# Reading the interface between a minibinder and Prp

The starting design is a 63-residue minibinder that lays its first helix against the target, the ribosomal processing cysteine protease Prp from Bacillales. All structures and binding effects here are computed, not measured in a laboratory.

Target sequence: MIQVTIYRNDNRITAFKLSGHADSGPYGYDLVCAGVSAVSIGTVNAVMTLCDADLQIEQGEDGGYLYVQIPTNAVDNIEQVQLLFEGMLVSLQSIESEYGEFIKIRTL

Starting binder: MSEEEIEKEKEIKRLKVRLNRLKLMKWDVKFVGGTEAPEVKKRLKELDEMMAEVRRQIEEVKQ

Computed backbone of the complex, before any changes:
Amino acid sequence: MIQVTIYRNDNRITAFKLSGHADSGPYGYDLVCAGVSAVSIGTVNAVMTLCDADLQIEQGEDGGYLYVQIPTNAVDNIEQVQLLFEGMLVSLQSIESEYGEFIKIRTL
Amino acid sequence: MSEEEIEKEKEIKRLKVRLNRLKLMKWDVKFVGGTEAPEVKKRLKELDEMMAEVRRQIEEVKQ
């Protein structure tokens, strides 16, 4: 199961974390993993490219998790960054609604 | 800041974006493909070499 954790402060997304695997198919053929990857990586790339945001990106050595954090002190386009990450959340929620046995979203 | 310092900061920023994209590719390769397939192991090695090169370029610009 993929665990999606959304971190918020004052109703703004400050970070997100992806951990686990969907196990909805073999590696390389897992459609849920492919969809979650496309949405999450696509959004992070869009934020870096379109909003010129300096994100902090961490990953486990074994690929166990991806952690992306929005720095508090360096975001000139905070509203645009928030819109893109809220859009990411909406897209992940659509995946969860159809594939809820493979992905769960929580907010902290 | 001088124009030279501004250009150095722009170049470091571009390199950091490149490094972040490589980090995402590395995670994606493991997340989608797992870590056991030989083609995945080869791709991860290539990405690590690219990341090391980008880190070296960042250090060169700082000097």
């Amino acid at each position: 199961m993929i665990q999606v954790t959304i971190y918020r402060n004052d109703n703004r997304i400050t970070a997100f974390k992806l951990s686990g695997h969907a196990d909805s198919g073999p590696y390389g053929y897992d459609l849920v993993c492919a969809g979650v990857s496309a949405v999450s990586i696509g959004t992070v790339n869009a934020v870096m490219t379109l909003c010129d945001a300096d994100l902090q990106i961490e990953q486990g050595e074994d690929g166990g998790y991806l952690y992306v954090q929005i720095p508090t002190n360096a975001v000139d386009n905070i509203e645009q960054v928030q819109l893109l990450f809220e859009g990411m959340l909406v897209s992940l929620q659509s995946i969860e609604s159809e594939y809820g046995e493979f992905i769960k979203i929580r907010t902290l | 800041m001088s124009e030279e310092e501004i250009e150095k900061e722009k170049e470091i920023k571009r390199l950091k974006v490149r490094l972040n994209r490589l980090k995402l590719m590395k995670w994606d390769v493991k997340f989608v493909g797992g870590t056991e397939a030989p083609e995945v192991k080869k791709r991860l090695k290539e990405l690590d070499e690219m990341m090391a090169e980008v880190r070296r370029q960042i250090e060169e610009v700082k000097q």

The binder's Leu24, Trp27 and Phe31 follow a largely nonpolar surface that includes target Ile57, Ile41, Leu66, Leu18 and Ile2. Binder Lys13 forms a salt bridge with target Asp52, and binder Asp28 hydrogen-bonds to target Ser37. This design is the first reference. Each variant mutates the current reference and replaces it only if predicted to bind better.

## 1. Trp27 to Tyr, Lys30 to His

Trp27 touches target Leu18, Ile41, Gln59 and Leu66, while Lys30 hydrogen-bonds to the target backbone at Gly60 and Glu61. Do these mutations improve predicted binding?

No, it stays about the same, and the reference stands. Tyr27 meets target Leu18, Tyr65 and Leu66, and His30 bonds to the target backbone at Asp62 and Gly63. Comparable contacts seem to replace those lost.

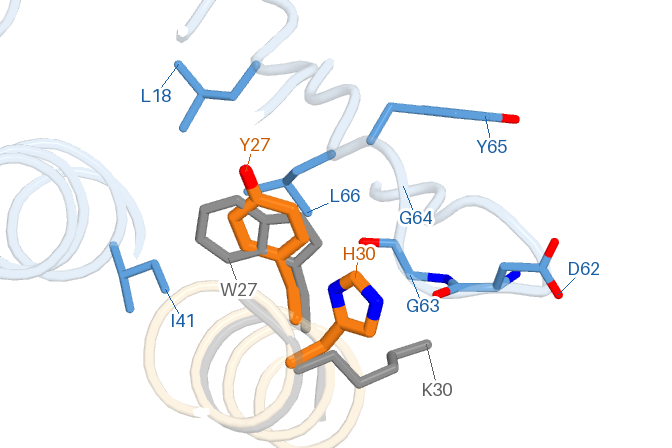
Trp27 to Tyr and Lys30 to His near target Leu18, Asp62 and Tyr65, with old side chains gray, new ones orange and target residues blue. Dashes in these pictures mark polar contacts in a single prediction; the discussion ignores those that don't recur across predictions.

## 2. Asn20 to His, Arg21 to Tyr, Leu24 to Glu, Lys26 to Ala

Asn20 rests on target Met48 and Ile57, and Leu24 on target Ile41, Val44, Ile57 and Leu66. Arg21 and Lys26 only graze the target. Does this set reduce predicted binding?

Yes, it does. The binder cannot be placed reliably, so its new contacts are unknown. Putting Glu24's charge among nonpolar residues is a plausible cause, though it is not tested alone.

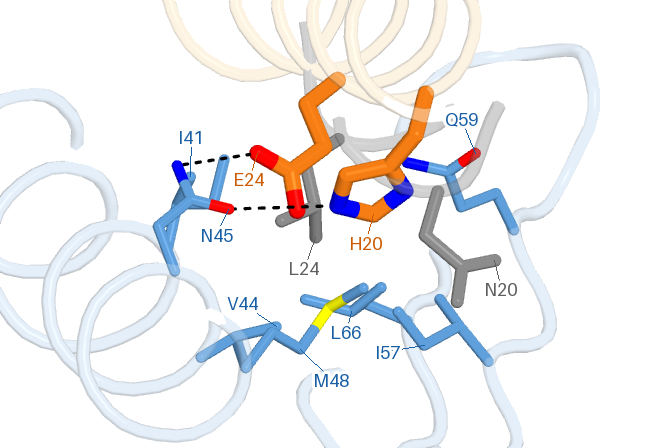
Leu24 to Glu and Asn20 to His near target Ile41, Met48 and Ile57.

## 3. Lys23 to Leu, Phe31 to Leu

Lys23's backbone bonds to target Gln59, and Phe31 fills a pocket of target Ile2, His21, Cys33, Val36 and Ser37. What is the predicted consequence of replacing both?

Binding is expected to fall. The modelled placement is too uncertain to show why, or which leucine is responsible.

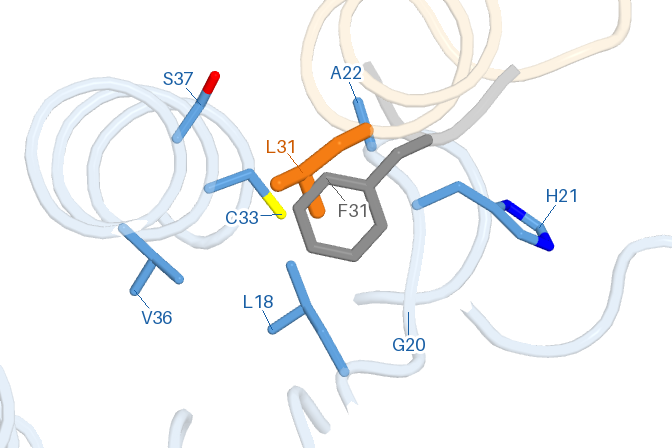
Phe31 to Leu near target His21, Cys33 and Val36.

## 4. Asn20 to His, Asp28 to Gln

Asn20 hydrogen-bonds to the backbone of target Leu55, and Asp28 to target Ser37. Would this pair be predicted to mature affinity?

No, computed affinity stays roughly flat, and the reference remains. His20 keeps only the contact with target Met48, while Gln28 preserves the bond to target Ser37. Both positions appear to allow some polar alternatives.

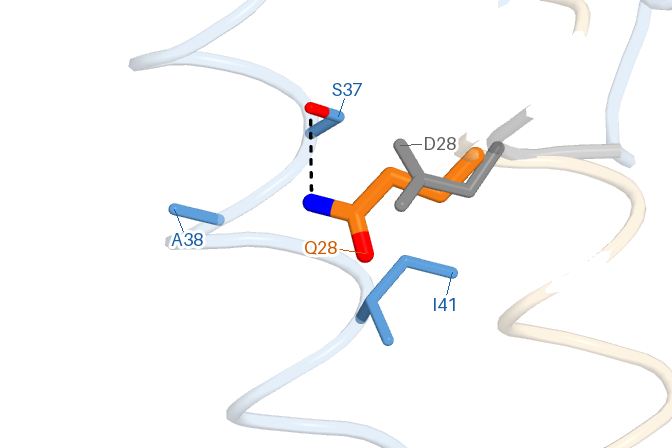
Asp28 to Gln near target Ser37 and Ile41.

## 5. Lys16 to Arg, Gly33 to Tyr

Lys16 has no lasting target contact, and Gly33 merely brushes target Tyr27 and Gly28. Is it true that these mutations change predicted binding very little?

No, predicted binding improves, and this variant becomes the reference. Arg16 forms a salt bridge with target Asp54, and Tyr33 lies against target Gly28. Together they probably secure both ends of the interface, but their shares cannot be separated.

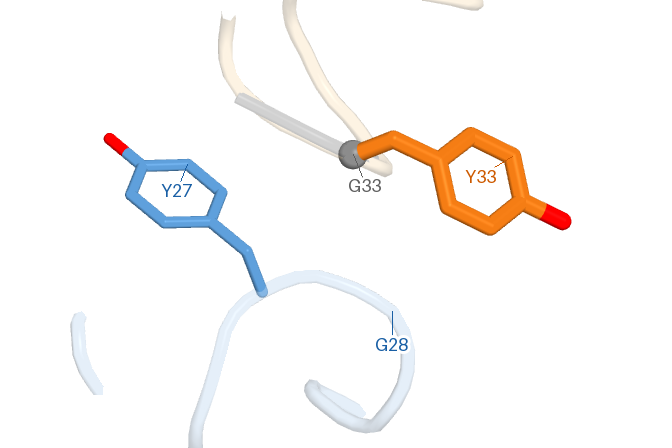
Gly33 to Tyr near target Tyr27 and Gly28.

## 6. Lys26 to Ala, Phe31 to Met

Lys26 now leans on target Gln59, and Phe31 occupies the pocket around target Ile2 and Cys33. Does this pair make the binder bind better in the model?

Yes, predicted binding goes up, and both mutations enter the reference. Ala26 largely lets go of target Gln59, while Met31 retains target Ile2, His21 and Cys33. Flexible methionine may fit more easily than a rigid ring, although Ala26 could also contribute.

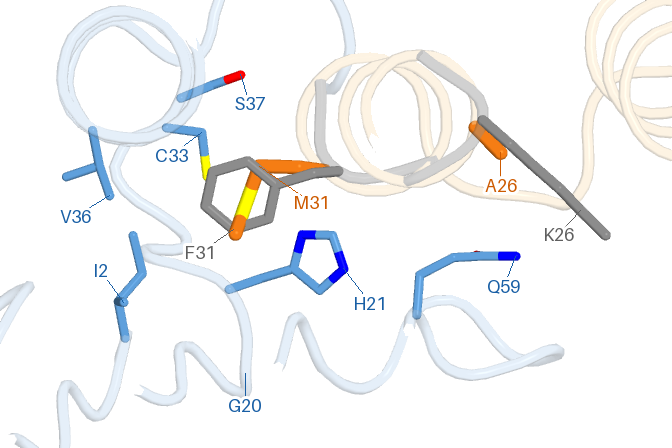
Phe31 to Met and Lys26 to Ala near target Ile2, Cys33 and Gln59.

## 7. Asn20 to Trp, Arg21 to Thr

Asn20 sits against target Met48 and Ile57 while bonding to the target backbone, and Arg21 hydrogen-bonds to target Thr49. Do these mutations reduce predicted binding?

Yes, severely, and no dependable binding arrangement emerges. Since histidine was tolerated at position 20, tryptophan may simply be too bulky, but losing Arg21 could matter too.

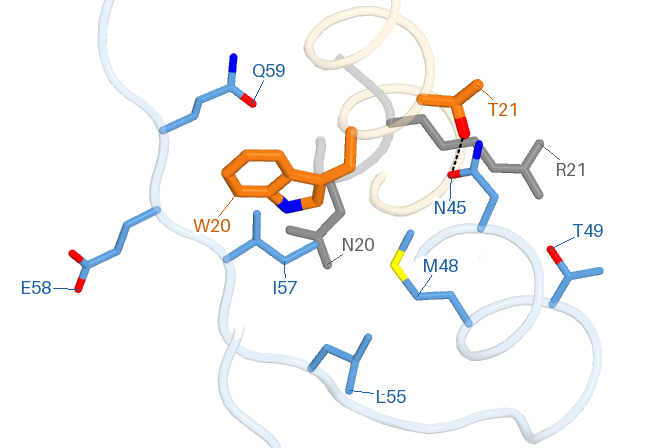
Asn20 to Trp and Arg21 to Thr near target Met48, Thr49 and Leu55.

## 8. Trp27 to Phe, Lys30 to Gln, Met31 to Phe, Tyr33 to Pro

Trp27 and Met31 fill their nonpolar sites, Lys30 bonds to target Gln59, Gly60 and Glu61, and Tyr33 covers target Gly28. How does this variant affect predicted binding?

It weakens it. Both phenylalanines find nonpolar partners, but Gln30 bonds only to target Gly63. Pro33 makes new contacts, yet binder Val32 loses its backbone hydrogen bond with target Gly28. Proline may distort the helix end, though no mutation can be singled out.

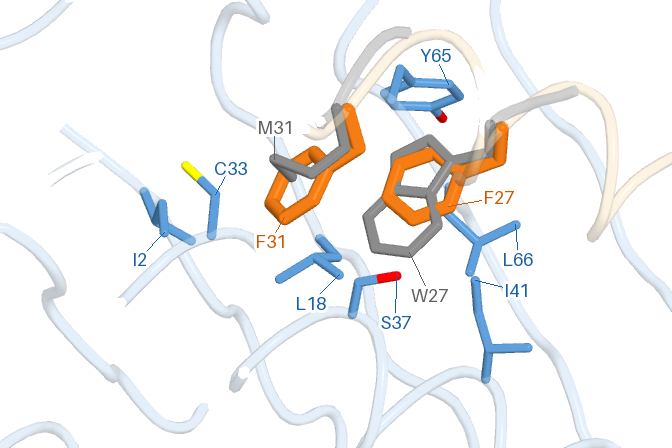
Trp27 to Phe and Met31 to Phe near target Ile2, Leu18 and Ile41.

## 9. Arg21 to Gln, Met31 to Gln

Arg21 bonds to target Thr49, and Met31 nestles against target Ile2, His21 and Cys33. Would this change count as affinity-maturing in the model?

No, predicted affinity erodes sharply. Gln21 scarcely reaches the target, Gln31 hydrogen-bonds to target Gly20, His21 and Gly64, and binder Arg16 loses its salt bridge. The new bonds probably cannot repay these losses and the cost of burying a polar amide.

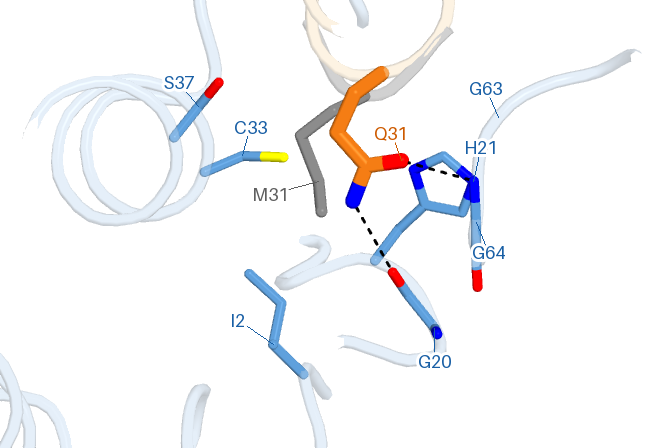
Met31 to Gln near target Gly20, His21 and Gly64.

## 10. Trp27 to Glu, Gly34 to Ile

Trp27 contacts target Leu18, Ser37, Ile41 and Leu66, while Gly34, in a binder loop, skims target Tyr27. Is it true that predicted binding changes very little?

No, it deteriorates greatly. Glu27 hydrogen-bonds to target Gln59 and Tyr65 but abandons the nonpolar cluster, and Ile34 only grazes target Ser24. Losing the ring's hydrophobic contacts is the likelier cause.

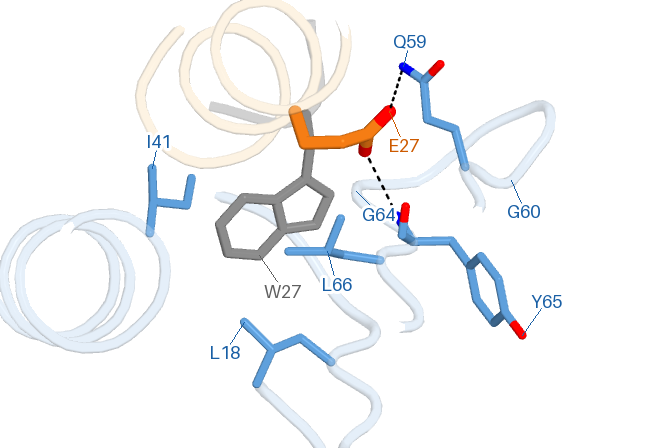
Trp27 to Glu near target Leu18, Gln59 and Tyr65.

## 11. Lys13 to His

Lys13 makes a salt bridge with target Asp52 and bonds to its backbone. Does histidine improve predicted binding?

No, it stays about level, so Lys13 is kept. His13 hydrogen-bonds to target Asp52 and touches target Asp54, which suggests that other polar contacts can stand in for this salt bridge.

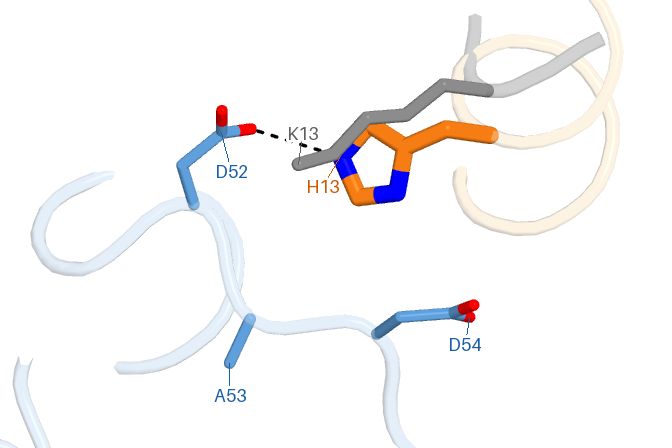
Lys13 to His near target Asp52 and Asp54.

## 12. Trp27 to Tyr, Lys30 to Ser, Met31 to Ala, Tyr33 to Trp

Trp27 and Met31 occupy the sites around target Leu18 and Ile2, Lys30 holds the target loop at Gly60, and Tyr33 meets target Gly28. Does this set reduce predicted binding?

No, it roughly holds, and the reference is unchanged. Ser30 and Ala31 give up most contact, but Tyr27 adds target Tyr65, Trp33 stays on target Gly28, and binder Thr35 reaches target Asp62. These gains may offset the losses.

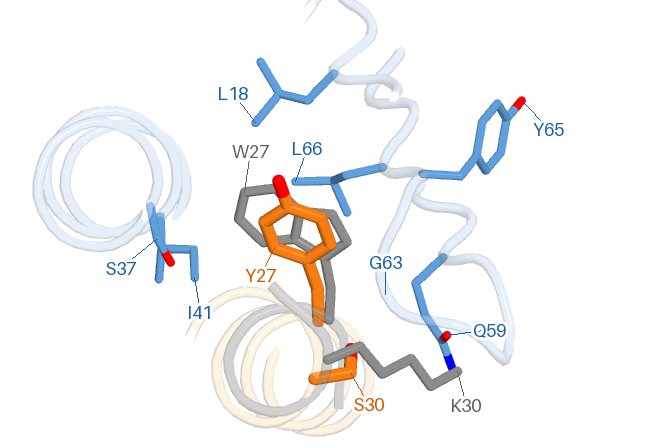
Trp27 to Tyr and Lys30 to Ser near target Ile41, Gly63 and Tyr65.

## 13. Arg16 to Lys, Met31 to Arg

Arg16 pairs with target Asp54, and Met31 lies against target Ile2, His21 and Cys33. What do these mutations mean for binding?

Predicted binding is greatly reduced. Lys16 loses the salt bridge, and Arg31 leaves target Ile2 while bonding to the target backbone at Gly20 and Gly63. A charge in this pocket probably compounds the loss at position 16.

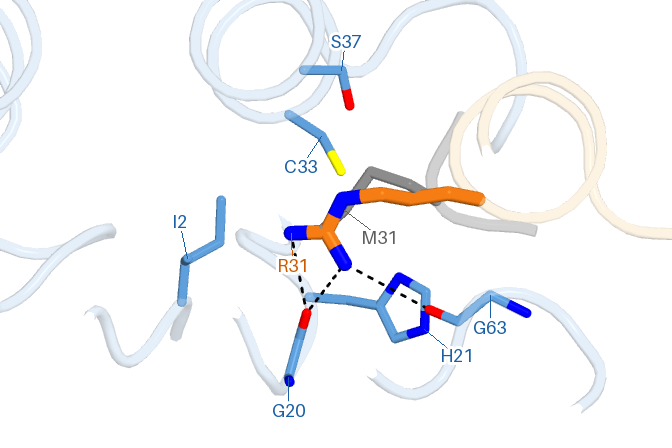
Met31 to Arg near target Gly20, Cys33 and Gly63.

## 14. Trp27 to Phe

Trp27 presses against target Leu18, Ser37, Ile41 and Leu66. Would this single mutation be expected to mature affinity?

Yes, predicted affinity rises, and Phe27 joins the reference. It keeps the nonpolar partners and exchanges target Ser37 for Tyr65, so the smaller ring seems to fit better. The decline in variant 8 therefore probably arose from its companion mutations.

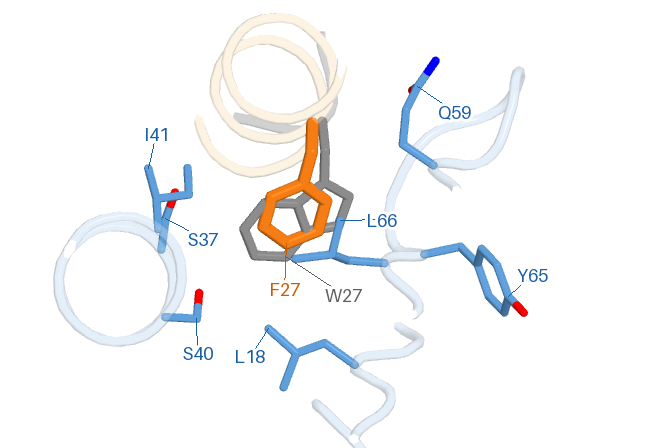
Trp27 to Phe near target Leu18, Ile41, Tyr65 and Leu66.

## 15. Lys30 to Asn, Met31 to Tyr

Lys30 bonds to target Gln59, Gly60 and Glu61, and Met31 touches target Ile2 and Cys33. Is it true that replacing them leaves predicted binding nearly unchanged?

No, it drops steeply. Asn30 loses those hydrogen bonds, while Tyr31 adds contacts, including a bond to the backbone of target Gly20. Since variant 12 managed without Lys30, the bulky, hydroxyl-bearing ring is the stronger suspect.

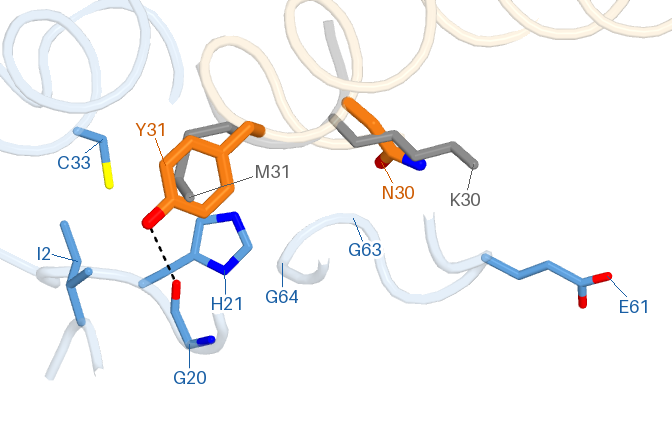
Met31 to Tyr and Lys30 to Asn near target Gly20, Cys33 and Gly63.

## 16. Glu7 to Ala, Val17 to Thr, Val40 to Ala, Lys42 to Ala

Glu7 and Val17 lie in the binder's first helix, Val40 and Lys42 in its second, and none consistently touches the target. Do these mutations improve predicted binding?

Yes, it goes up, and this variant becomes the reference. The new residues make no lasting target contact either, so the contacts do not explain the gain.

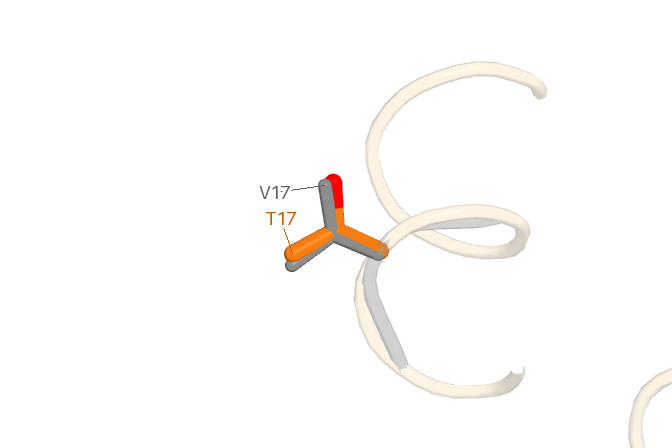
Val17 to Thr, with no target residue close enough to draw.

## What this target wants from a binder

Variant 16 is the best design overall, with a confidently modelled interface and far better predicted binding than the start. It carries Ala7, Arg16, Thr17, Ala26, Phe27, Met31, Tyr33, Ala40 and Ala42.

Final binder: MSEEEIAKEKEIKRLRTRLNRLKLMAFDVKMVYGTEAPEAKARLKELDEMMAEVRRQIEEVKQ

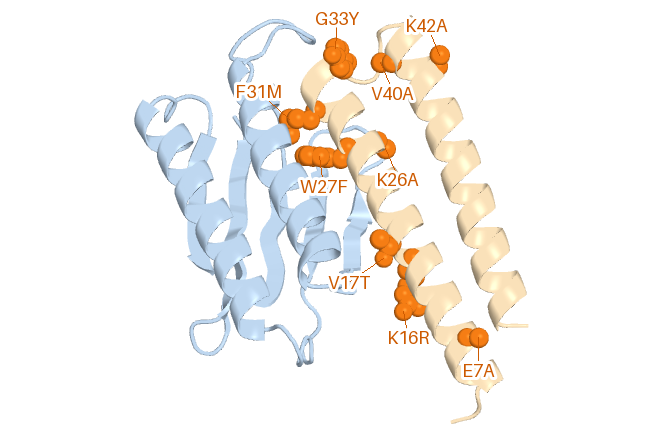
The final complex, with the target pale blue, the binder pale orange and side chains that differ from the start as orange spheres.

The predictions favor a nonpolar stripe along the binder's first helix: Leu24 by target Ile41 and Val44, an aromatic ring at 27 by target Leu18 and Leu66, and Met31 by target Ile2 and Cys33. The preference for Phe27 is the clearest, because it was tested alone.

Around that stripe, they favor polar partners: Arg16 for target Asp54, lysine or histidine at 13 for target Asp52, a modestly sized residue at 20, Arg21 for target Thr49, and a hydrogen-bonding side chain at 28 for target Ser37. Lys30, though apparently replaceable, holds one target loop, while Val32's backbone and an aromatic residue at 33 hold another at Gly28.

They disfavor glutamate at binder positions 24 and 27, glutamine, arginine or tyrosine at 31, and possibly tryptophan at 20 and proline at 33, although each was tried only alongside other mutations. In these models, new hydrogen bonds do not make up for placing polar groups in the nonpolar sites.